The target is a DUF6894 domain-containing protein from Methylobacterium durans: MGRYFFDLHEDDLTISDTVGEDLADRENAGHRASYILTQIAGDAPLTDGGKRLSATVRDEANRIVFTATLNIVGEWGELGTEPFG

The starting binder is an antibody Fv: VH: DVQLQESGPSLVKPSQTLSLTCSVTGDDFASKDWSWIRKFPGNRLEYMGYVDYEGDSYYNPSLKSRISITRDTSKNQYYLDLNSVTTEDTATYYCANGNLVYWGQGTLVTVSA VL: DIVLTQSPATLSVTPGNSVSLSCRASQSVTYDLHWYQQKSHESPRLLIKFIAFRRSGIPSRFSGSGSGTDFTLSINSVETEDFGMYFCQQDFRSPPTFGGGTKLEIK

Structure prediction before any mutation:
Amino acid sequence: MGRYFFDLHEDDLTISDTVGEDLADRENAGHRASYILTQIAGDAPLTDGGKRLSATVRDEANRIVFTATLNIVGEWGELGTEPFG
Amino acid sequence: DVQLQESGPSLVKPSQTLSLTCSVTGDDFASKDWSWIRKFPGNRLEYMGYVDYEGDSYYNPSLKSRISITRDTSKNQYYLDLNSVTTEDTATYYCANGNLVYWGQGTLVTVSA
Amino acid sequence: DIVLTQSPATLSVTPGNSVSLSCRASQSVTYDLHWYQQKSHESPRLLIKFIAFRRSGIPSRFSGSGSGTDFTLSINSVETEDFGMYFCQQDFRSPPTFGGGTKLEIK
Repeated sequence: MGRYFFDLHEDDLTISDTVGEDLADRENAGHRASYILTQIAGDAPLTDGGKRLSATVRDEANRIVFTATLNIVGEWGELGTEPFG
Repeated sequence: DVQLQESGPSLVKPSQTLSLTCSVTGDDFASKDWSWIRKFPGNRLEYMGYVDYEGDSYYNPSLKSRISITRDTSKNQYYLDLNSVTTEDTATYYCANGNLVYWGQGTLVTVSA
Repeated sequence: DIVLTQSPATLSVTPGNSVSLSCRASQSVTYDLHWYQQKSHESPRLLIKFIAFRRSGIPSRFSGSGSGTDFTLSINSVETEDFGMYFCQQDFRSPPTFGGGTKLEIK
């Protein structure tokens, strides 16, 4: 059982966690961070050039124990364009 | 496009069972969780419960086992039964998906003698 | 149950001005604090999830902030379409609960 802090980023938005959450271990904290990122990504607007979300998990000693980044990079296809062979 | 639509009676007498149906289109009904929420006069919202993707139901303890939420995956429908209603159960009833992103339009149910 | 207390109960504003709506939780809800809008005769509409993350299609004039027990919904340059009820909601602890709402109305 440990207390973990989750800092979240989306483009220019940053939220620092000063409260934390009690979880069984750092692996569960990693799963918690991943869960939050996937839930945000499903409903968040896309911007030109894609979307970048990240999470940093810290323990009570303020040490980073996990990081996750979710990148969506979209590119429109060039219909009718052939690679030079 | 996920769409939810409530149906059922708008008037129920005290002591009867309030029964509502939610019809769902535009999603994989059987693999998702489905919720009921109600809004009382005066704008108070109450989460009532949900039925999960395995057909198991979970209820707000405040409803004192008066509530039953069930589903029929062959019809893409799920149901609310609220037993022994009183005038205090007068509310607008909403169906919604599990994470409360998609909501039905709501149906007002009045409990009156 | 976790009680969410919203203030003020009613907020009168002239379109073009900015406002802030408060939601306070009786105990920490960590990141699991969400904001909904409900206009007259409509169902609730999710605006922001996990404190600050806007749903696709929500205008950037809506923003959220806060942590743990104290949360704020900010609306920059209120538009006439923004008038209605605003609710915060937590789903950190069962049962999920909603705040009592703030009515945003034209001044």

The site spans a target helix carrying Arg32, Ile36 and Ile40, strands carrying Phe6, Leu8, Leu13 and Ile15, and nearby loops. It is a hydrophobic patch with charged neighbours, which the starting antibody meets with its light chain, mostly through CDR-L1 and CDR-L2. Residues are numbered sequentially along each chain.

Structures and binding changes alike are computed, not measured, with a structure prediction model judging each variant's interface. Every variant is compared with its parent, the best design so far.

## Variant 1: heavy-chain Glu54Lys

Heavy-chain Glu54 sits in CDR-H2 without any lasting target contact, and lysine reverses its charge. Predicted affinity is essentially unchanged, so the parent stays. The lysine also makes no steady contact, which probably explains the indifference, although light-chain Lys49 picks up contacts with target Ile40.

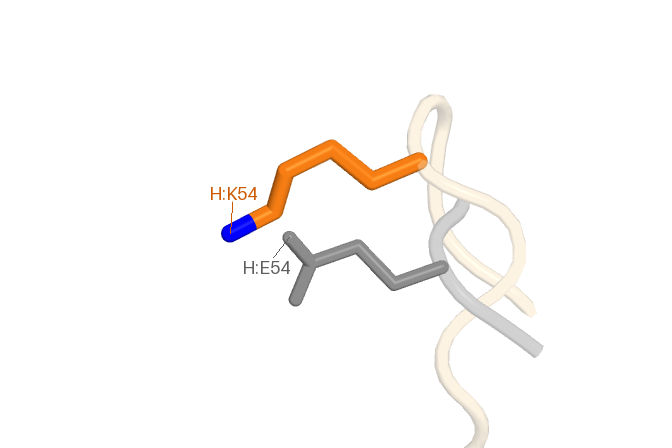
Heavy-chain Glu54Lys, with the old side chain gray and the new one orange; target residues, blue in close-ups, are too distant to appear here. Throughout, dashed lines are the polar contacts of just the one model drawn; the description keeps to bonds found in a majority of the models.

## Variant 2: heavy-chain Asp28Ser/light-chain Ile51Leu

Neither heavy-chain Asp28 in CDR-H1 nor light-chain Ile51 in CDR-L2 steadily touches the target. With serine and leucine in their places, the modelled interaction gets stronger, and both mutations are carried forward.

Light-chain Leu51 now rests against target Ile15, while heavy-chain Ser28 stays out of contact. Light-chain Lys49 and Ser56 gain contacts with target Ile40 and Pro45 respectively, and light-chain Tyr31 loses a hydrogen bond to the target's Ile15 backbone. Added hydrophobic packing is a plausible cause, but the two mutations are not tested separately.

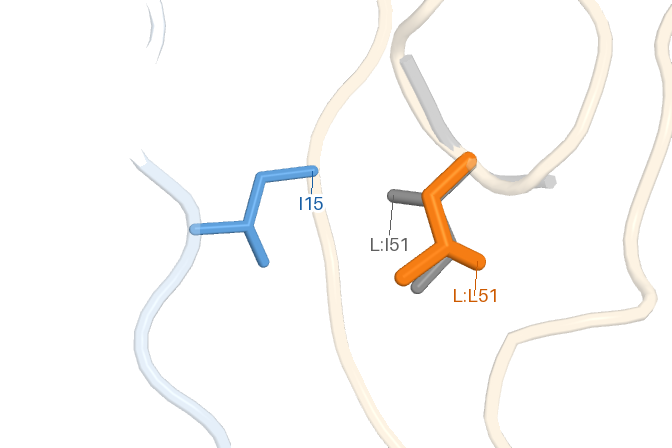
Light-chain Ile51Leu beside target Ile15.

## Variant 3: light-chain Asp32Leu

Light-chain Asp32 in CDR-L1 forms a salt bridge with target Arg32. Swapping it for leucine is predicted to weaken binding greatly, and the mutation is dropped. The model cannot place this variant reliably. Leucine is roughly aspartate's shape but uncharged, so losing the charge pair is the likely cost.

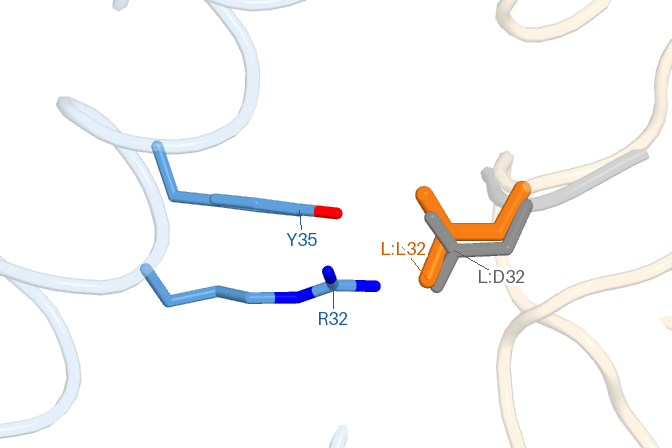
Light-chain Asp32Leu overlaid on the parent's pose, with target Arg32 and Tyr35.

## Variant 4: light-chain Thr30Lys

In CDR-L1, light-chain Thr30 lies against target Glu21 and hydrogen-bonds to target Arg32. The lysine variant ranks far worse and is set aside. Lys30 still touches target Glu21 and adds packing and a backbone hydrogen bond at target Gly20. These may not make up for bringing a long, positive side chain near the target's arginine.

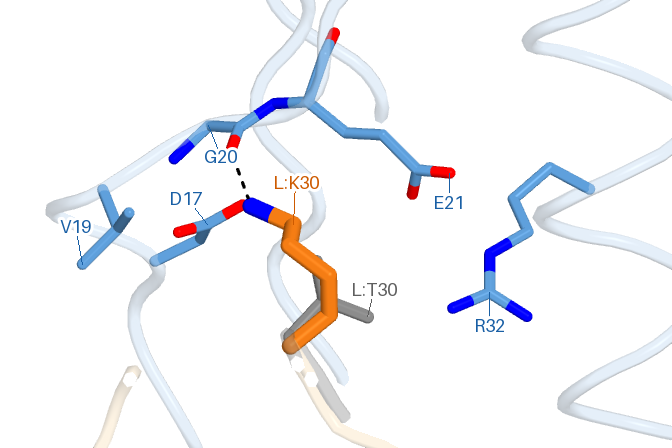
Light-chain Thr30Lys among target Asp17, Val19, Gly20, Glu21 and Arg32.

## Variant 5: light-chain Phe50Val/Phe53Trp

Two CDR-L2 aromatics change together. Light-chain Phe50, which covers target Ile36, Gln39 and Ile40, shrinks to valine. Light-chain Phe53, nestled among target Leu8, Glu10, Leu13, Ile15 and Ile40, grows to tryptophan.

The modelled interface deteriorates sharply, and neither mutation is kept. No dependable binding geometry emerges. Valine may leave the helix poorly covered, tryptophan may crowd its neighbours, or both.

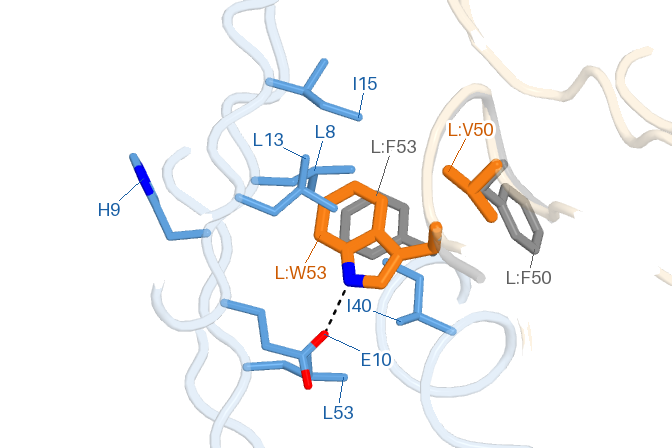
Light-chain Phe50Val/Phe53Trp, with target residues including Leu8, Leu13, Ile15 and Ile40.

## Variant 6: light-chain Asp32Trp/Arg55Asp

Tryptophan replaces light-chain Asp32, the partner of target Arg32, and aspartate replaces light-chain Arg55, which only grazes target Asp43. Predicted affinity is much lower, so the parent stands.

Trp32 lies against target Arg32, Tyr35 and Ile36, and heavy-chain Asn99 and Tyr102 gain hydrogen bonds to the target. However, the Arg32 salt bridge disappears, as does one between light-chain Lys49 and target Asp43. Extra packing seems a poor substitute for matched charges, though either mutation could be responsible.

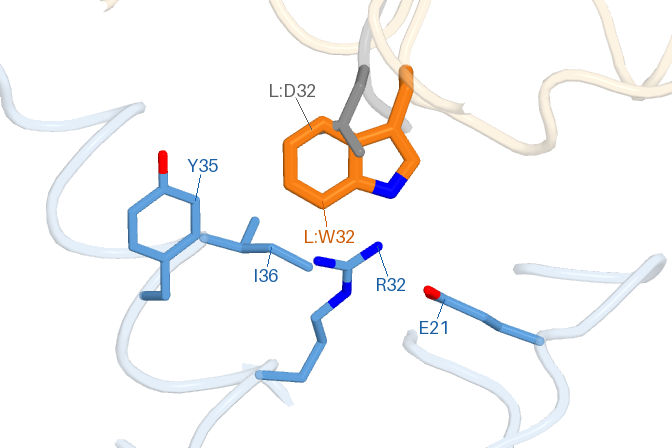
Light-chain Asp32Trp with target Glu21, Arg32, Tyr35 and Ile36.

## Variant 7: light-chain Ala52Leu

Light-chain Ala52 in CDR-L2 touches target Leu13 and Ile15, and leucine offers them a larger hydrophobic partner. The variant ranks far worse and is discarded. Its placement on the target is uncertain, but a reasonable guess is that alanine already fills the available room.

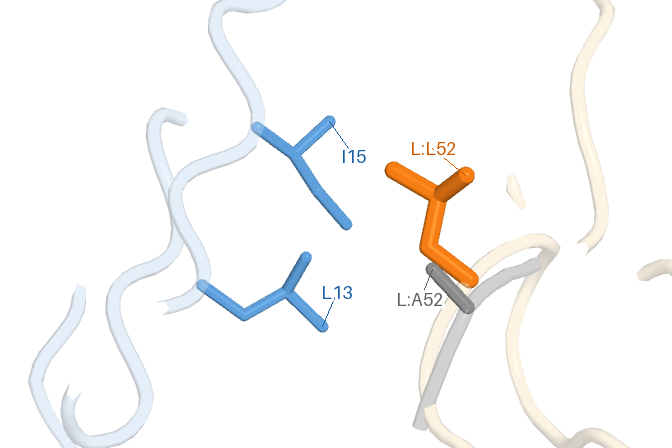
Light-chain Ala52Leu next to target Leu13 and Ile15.

## Variant 8: light-chain Phe53Tyr/Phe92Tyr

Two light-chain rings each gain a hydroxyl: Phe53, in the hydrophobic patch, and Phe92 in CDR-L3, which leans on target Glu21. The modelled interaction gets much weaker, and both phenylalanines stay. There is no trustworthy pose to inspect. Burying a polar group at position 53 could be costly, but a contribution from position 92 cannot be excluded.

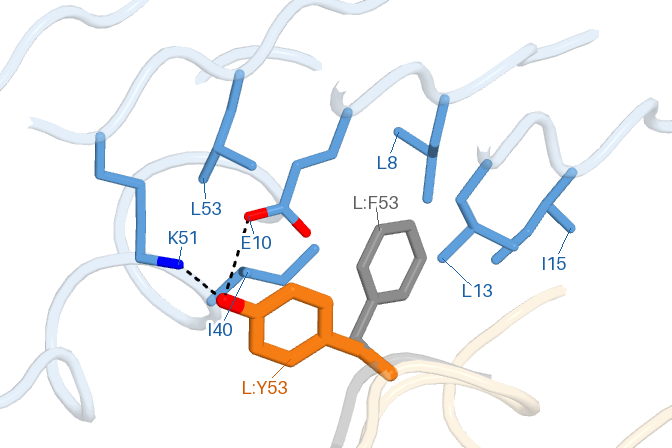
Light-chain Phe53Tyr, with target residues including Leu8, Glu10, Ile40 and Lys51.

## Variant 9: light-chain Leu33Phe

Light-chain Leu33 in CDR-L1 has no steady contact with the target. Phenylalanine here is predicted to strengthen binding, and this variant becomes the parent. The new ring makes no steady contact either, and light-chain Lys49 loses a hydrogen bond to the target's Gln39 backbone. The contacts don't explain the gain; perhaps the ring supports the loop from within.

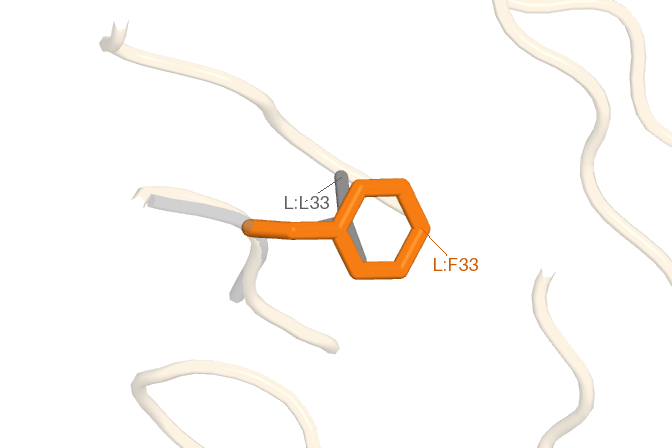
Light-chain Leu33Phe, with no target residue near enough to show.

## Variant 10: light-chain Asp32Asn/Phe53Tyr

Light-chain Asp32, paired with target Arg32, becomes its neutral amide, while light-chain Phe53 in the hydrophobic patch becomes tyrosine. Predicted affinity falls steeply, and the pair is not kept. The model settles on no reliable arrangement. Both a missing charge and a buried hydroxyl would fit the earlier results, and this variant cannot separate them.

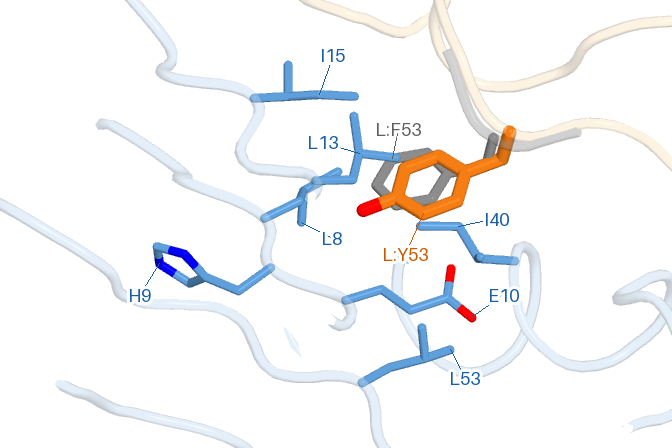
Light-chain Phe53Tyr, with target residues including Leu8, His9, Ile15 and Ile40.

## Variant 11: light-chain Ala52Trp/Phe53Asp

Light-chain Ala52 and Phe53 both touch target Leu13 and Ile15. The first becomes a bulky tryptophan and the second a charged aspartate. This combination ranks far below the parent and goes no further. Its pose is unresolved, but crowding at position 52 is plausible, as is a penalty for placing an acid among hydrophobic residues and near target Glu10.

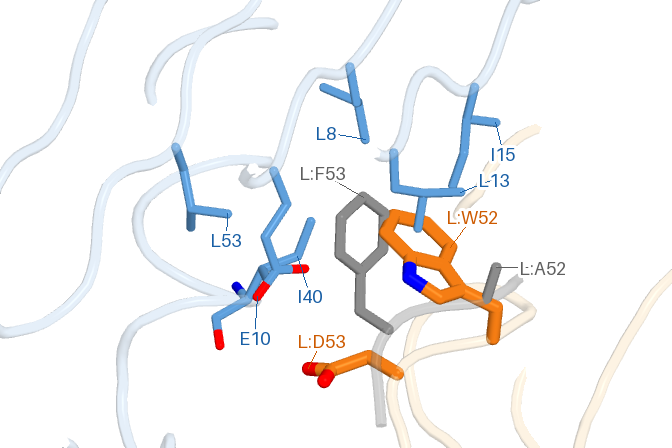
Light-chain Ala52Trp/Phe53Asp, with target residues including Glu10, Leu13 and Ile15.

## Variant 12: light-chain Tyr31Leu/Ser56Ile

Light-chain Tyr31 in CDR-L1 contacts target Phe6, Leu8, Ile15, Asp17 and Ile36, and hydrogen-bonds to the Phe6 backbone. Light-chain Ser56 in CDR-L2 touches target Pro45. With leucine and isoleucine in their respective places, the modelled interface deteriorates, and the parent is retained.

Ile56 spreads over target Asp43, Ala44 and Pro45, but Leu31 reaches only target Phe6 and Leu8, without the hydrogen bond. The loss at position 31 may outweigh any gain at 56.

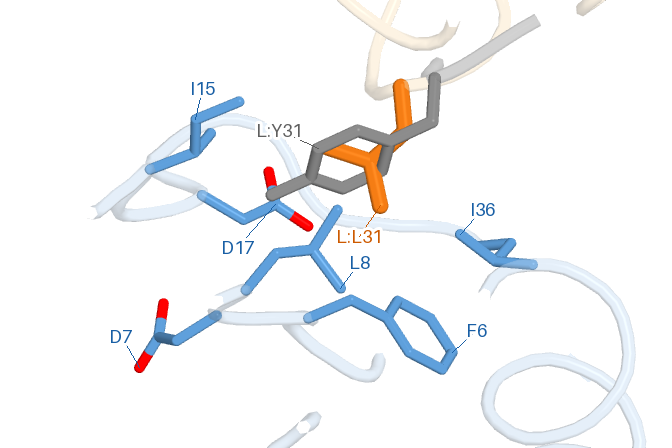
Light-chain Tyr31Leu with target Phe6, Asp7, Leu8, Ile15, Asp17 and Ile36.

## Variant 13: light-chain Tyr31Thr

Light-chain Tyr31, which bridges the target's strands and helix, now changes alone. Threonine is predicted to weaken binding, so tyrosine stays. Thr31 touches only target Leu8, while light-chain Ser28 and Thr30 come to rest on target Val19. Threonine has a hydroxyl too, but it is probably too short to replace either the ring's packing or the hydrogen bond to the target backbone.

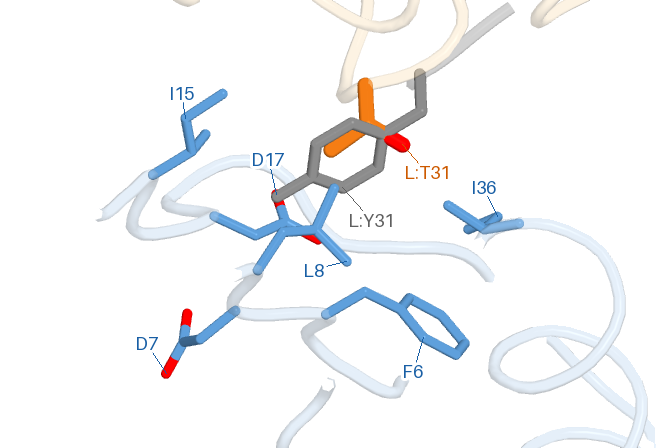
Light-chain Tyr31Thr, with target residues including Phe6, Leu8 and Ile36.

## Variant 14: light-chain Val29Phe

Light-chain Val29 in CDR-L1 makes no lasting target contact. With phenylalanine there, the modelled interface improves, and the mutation joins the parent.

Phe29 only brushes target Val19, but other contacts shift. Light-chain Thr30 leaves target Glu21 and Arg32 to hydrogen-bond with target Asp17, and target Ile15 gains contact with light-chain Leu51 while losing light-chain Ala52. The benefit may come from a subtle reseating of the loops more than from the ring's own contact.

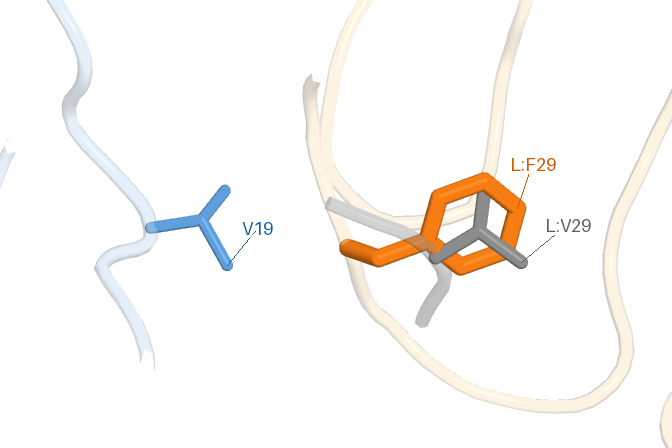
Light-chain Val29Phe near target Val19.

## Variant 15: light-chain Phe53Ile

Light-chain Phe53 still sits among target Leu8, Glu10, Leu13, Ile15 and Ile40, and isoleucine keeps the position hydrophobic. Predicted affinity is far lower, and the mutation is rejected. Ile53 retains only target Glu10 and Ile40, and light-chain Leu51 loses target Ile15. Hydrophobicity alone appears insufficient without the ring's reach and flat shape.

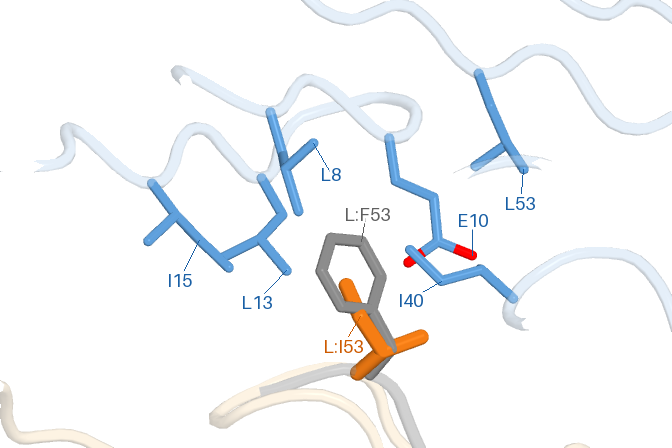
Light-chain Phe53Ile, with target residues including Leu8, Glu10, Leu13, Ile15 and Ile40.

## The final design and what the target wants

The best design is variant 14, carrying heavy-chain Asp28Ser and light-chain Val29Phe/Leu33Phe/Ile51Leu: VH: DVQLQESGPSLVKPSQTLSLTCSVTGDSFASKDWSWIRKFPGNRLEYMGYVDYEGDSYYNPSLKSRISITRDTSKNQYYLDLNSVTTEDTATYYCANGNLVYWGQGTLVTVSA VL: DIVLTQSPATLSVTPGNSVSLSCRASQSFTYDFHWYQQKSHESPRLLIKFLAFRRSGIPSRFSGSGSGTDFTLSINSVETEDFGMYFCQQDFRSPPTFGGGTKLEIK

It ranks far better than the starting antibody, and its interface is predicted with moderate confidence.

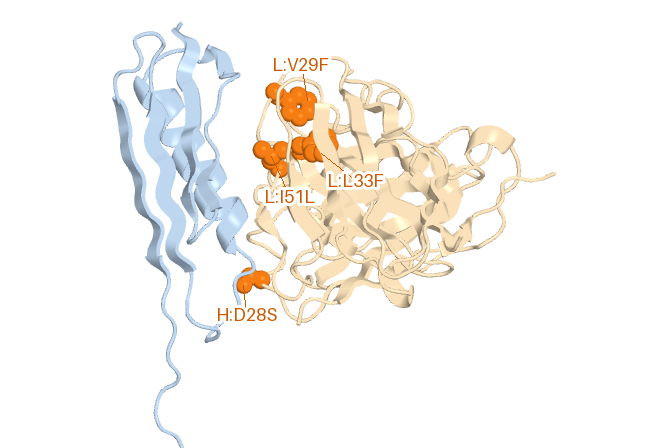
The final complex, with the target pale blue, the binder pale orange and side chains that differ from the start as orange spheres.

The predictions favor light-chain aromatics over the target's hydrophobic patch. Position 53 does best with phenylalanine, and position 31 with a tyrosine that both packs broadly and hydrogen-bonds to the target's Phe6 backbone. Light-chain Phe50 covers the helix, though it is never changed alone. Beside these rings, the model prefers a small residue at light-chain position 52 and an aspartate at 32, paired with target Arg32. The heavy chain makes little contact, with its Val101 resting on target Asp43.

In the light chain, the predictions argue against removing the charge at 32, putting lysine at 30, enlarging 52, or trading the rings at 31 and 53 for smaller side chains. Every predicted gain comes from mutating positions that had no steady target contact. The favored approach is therefore to preserve the central contacts and adjust the hydrophobic residues next to them, such as light-chain positions 29, 33 and 51.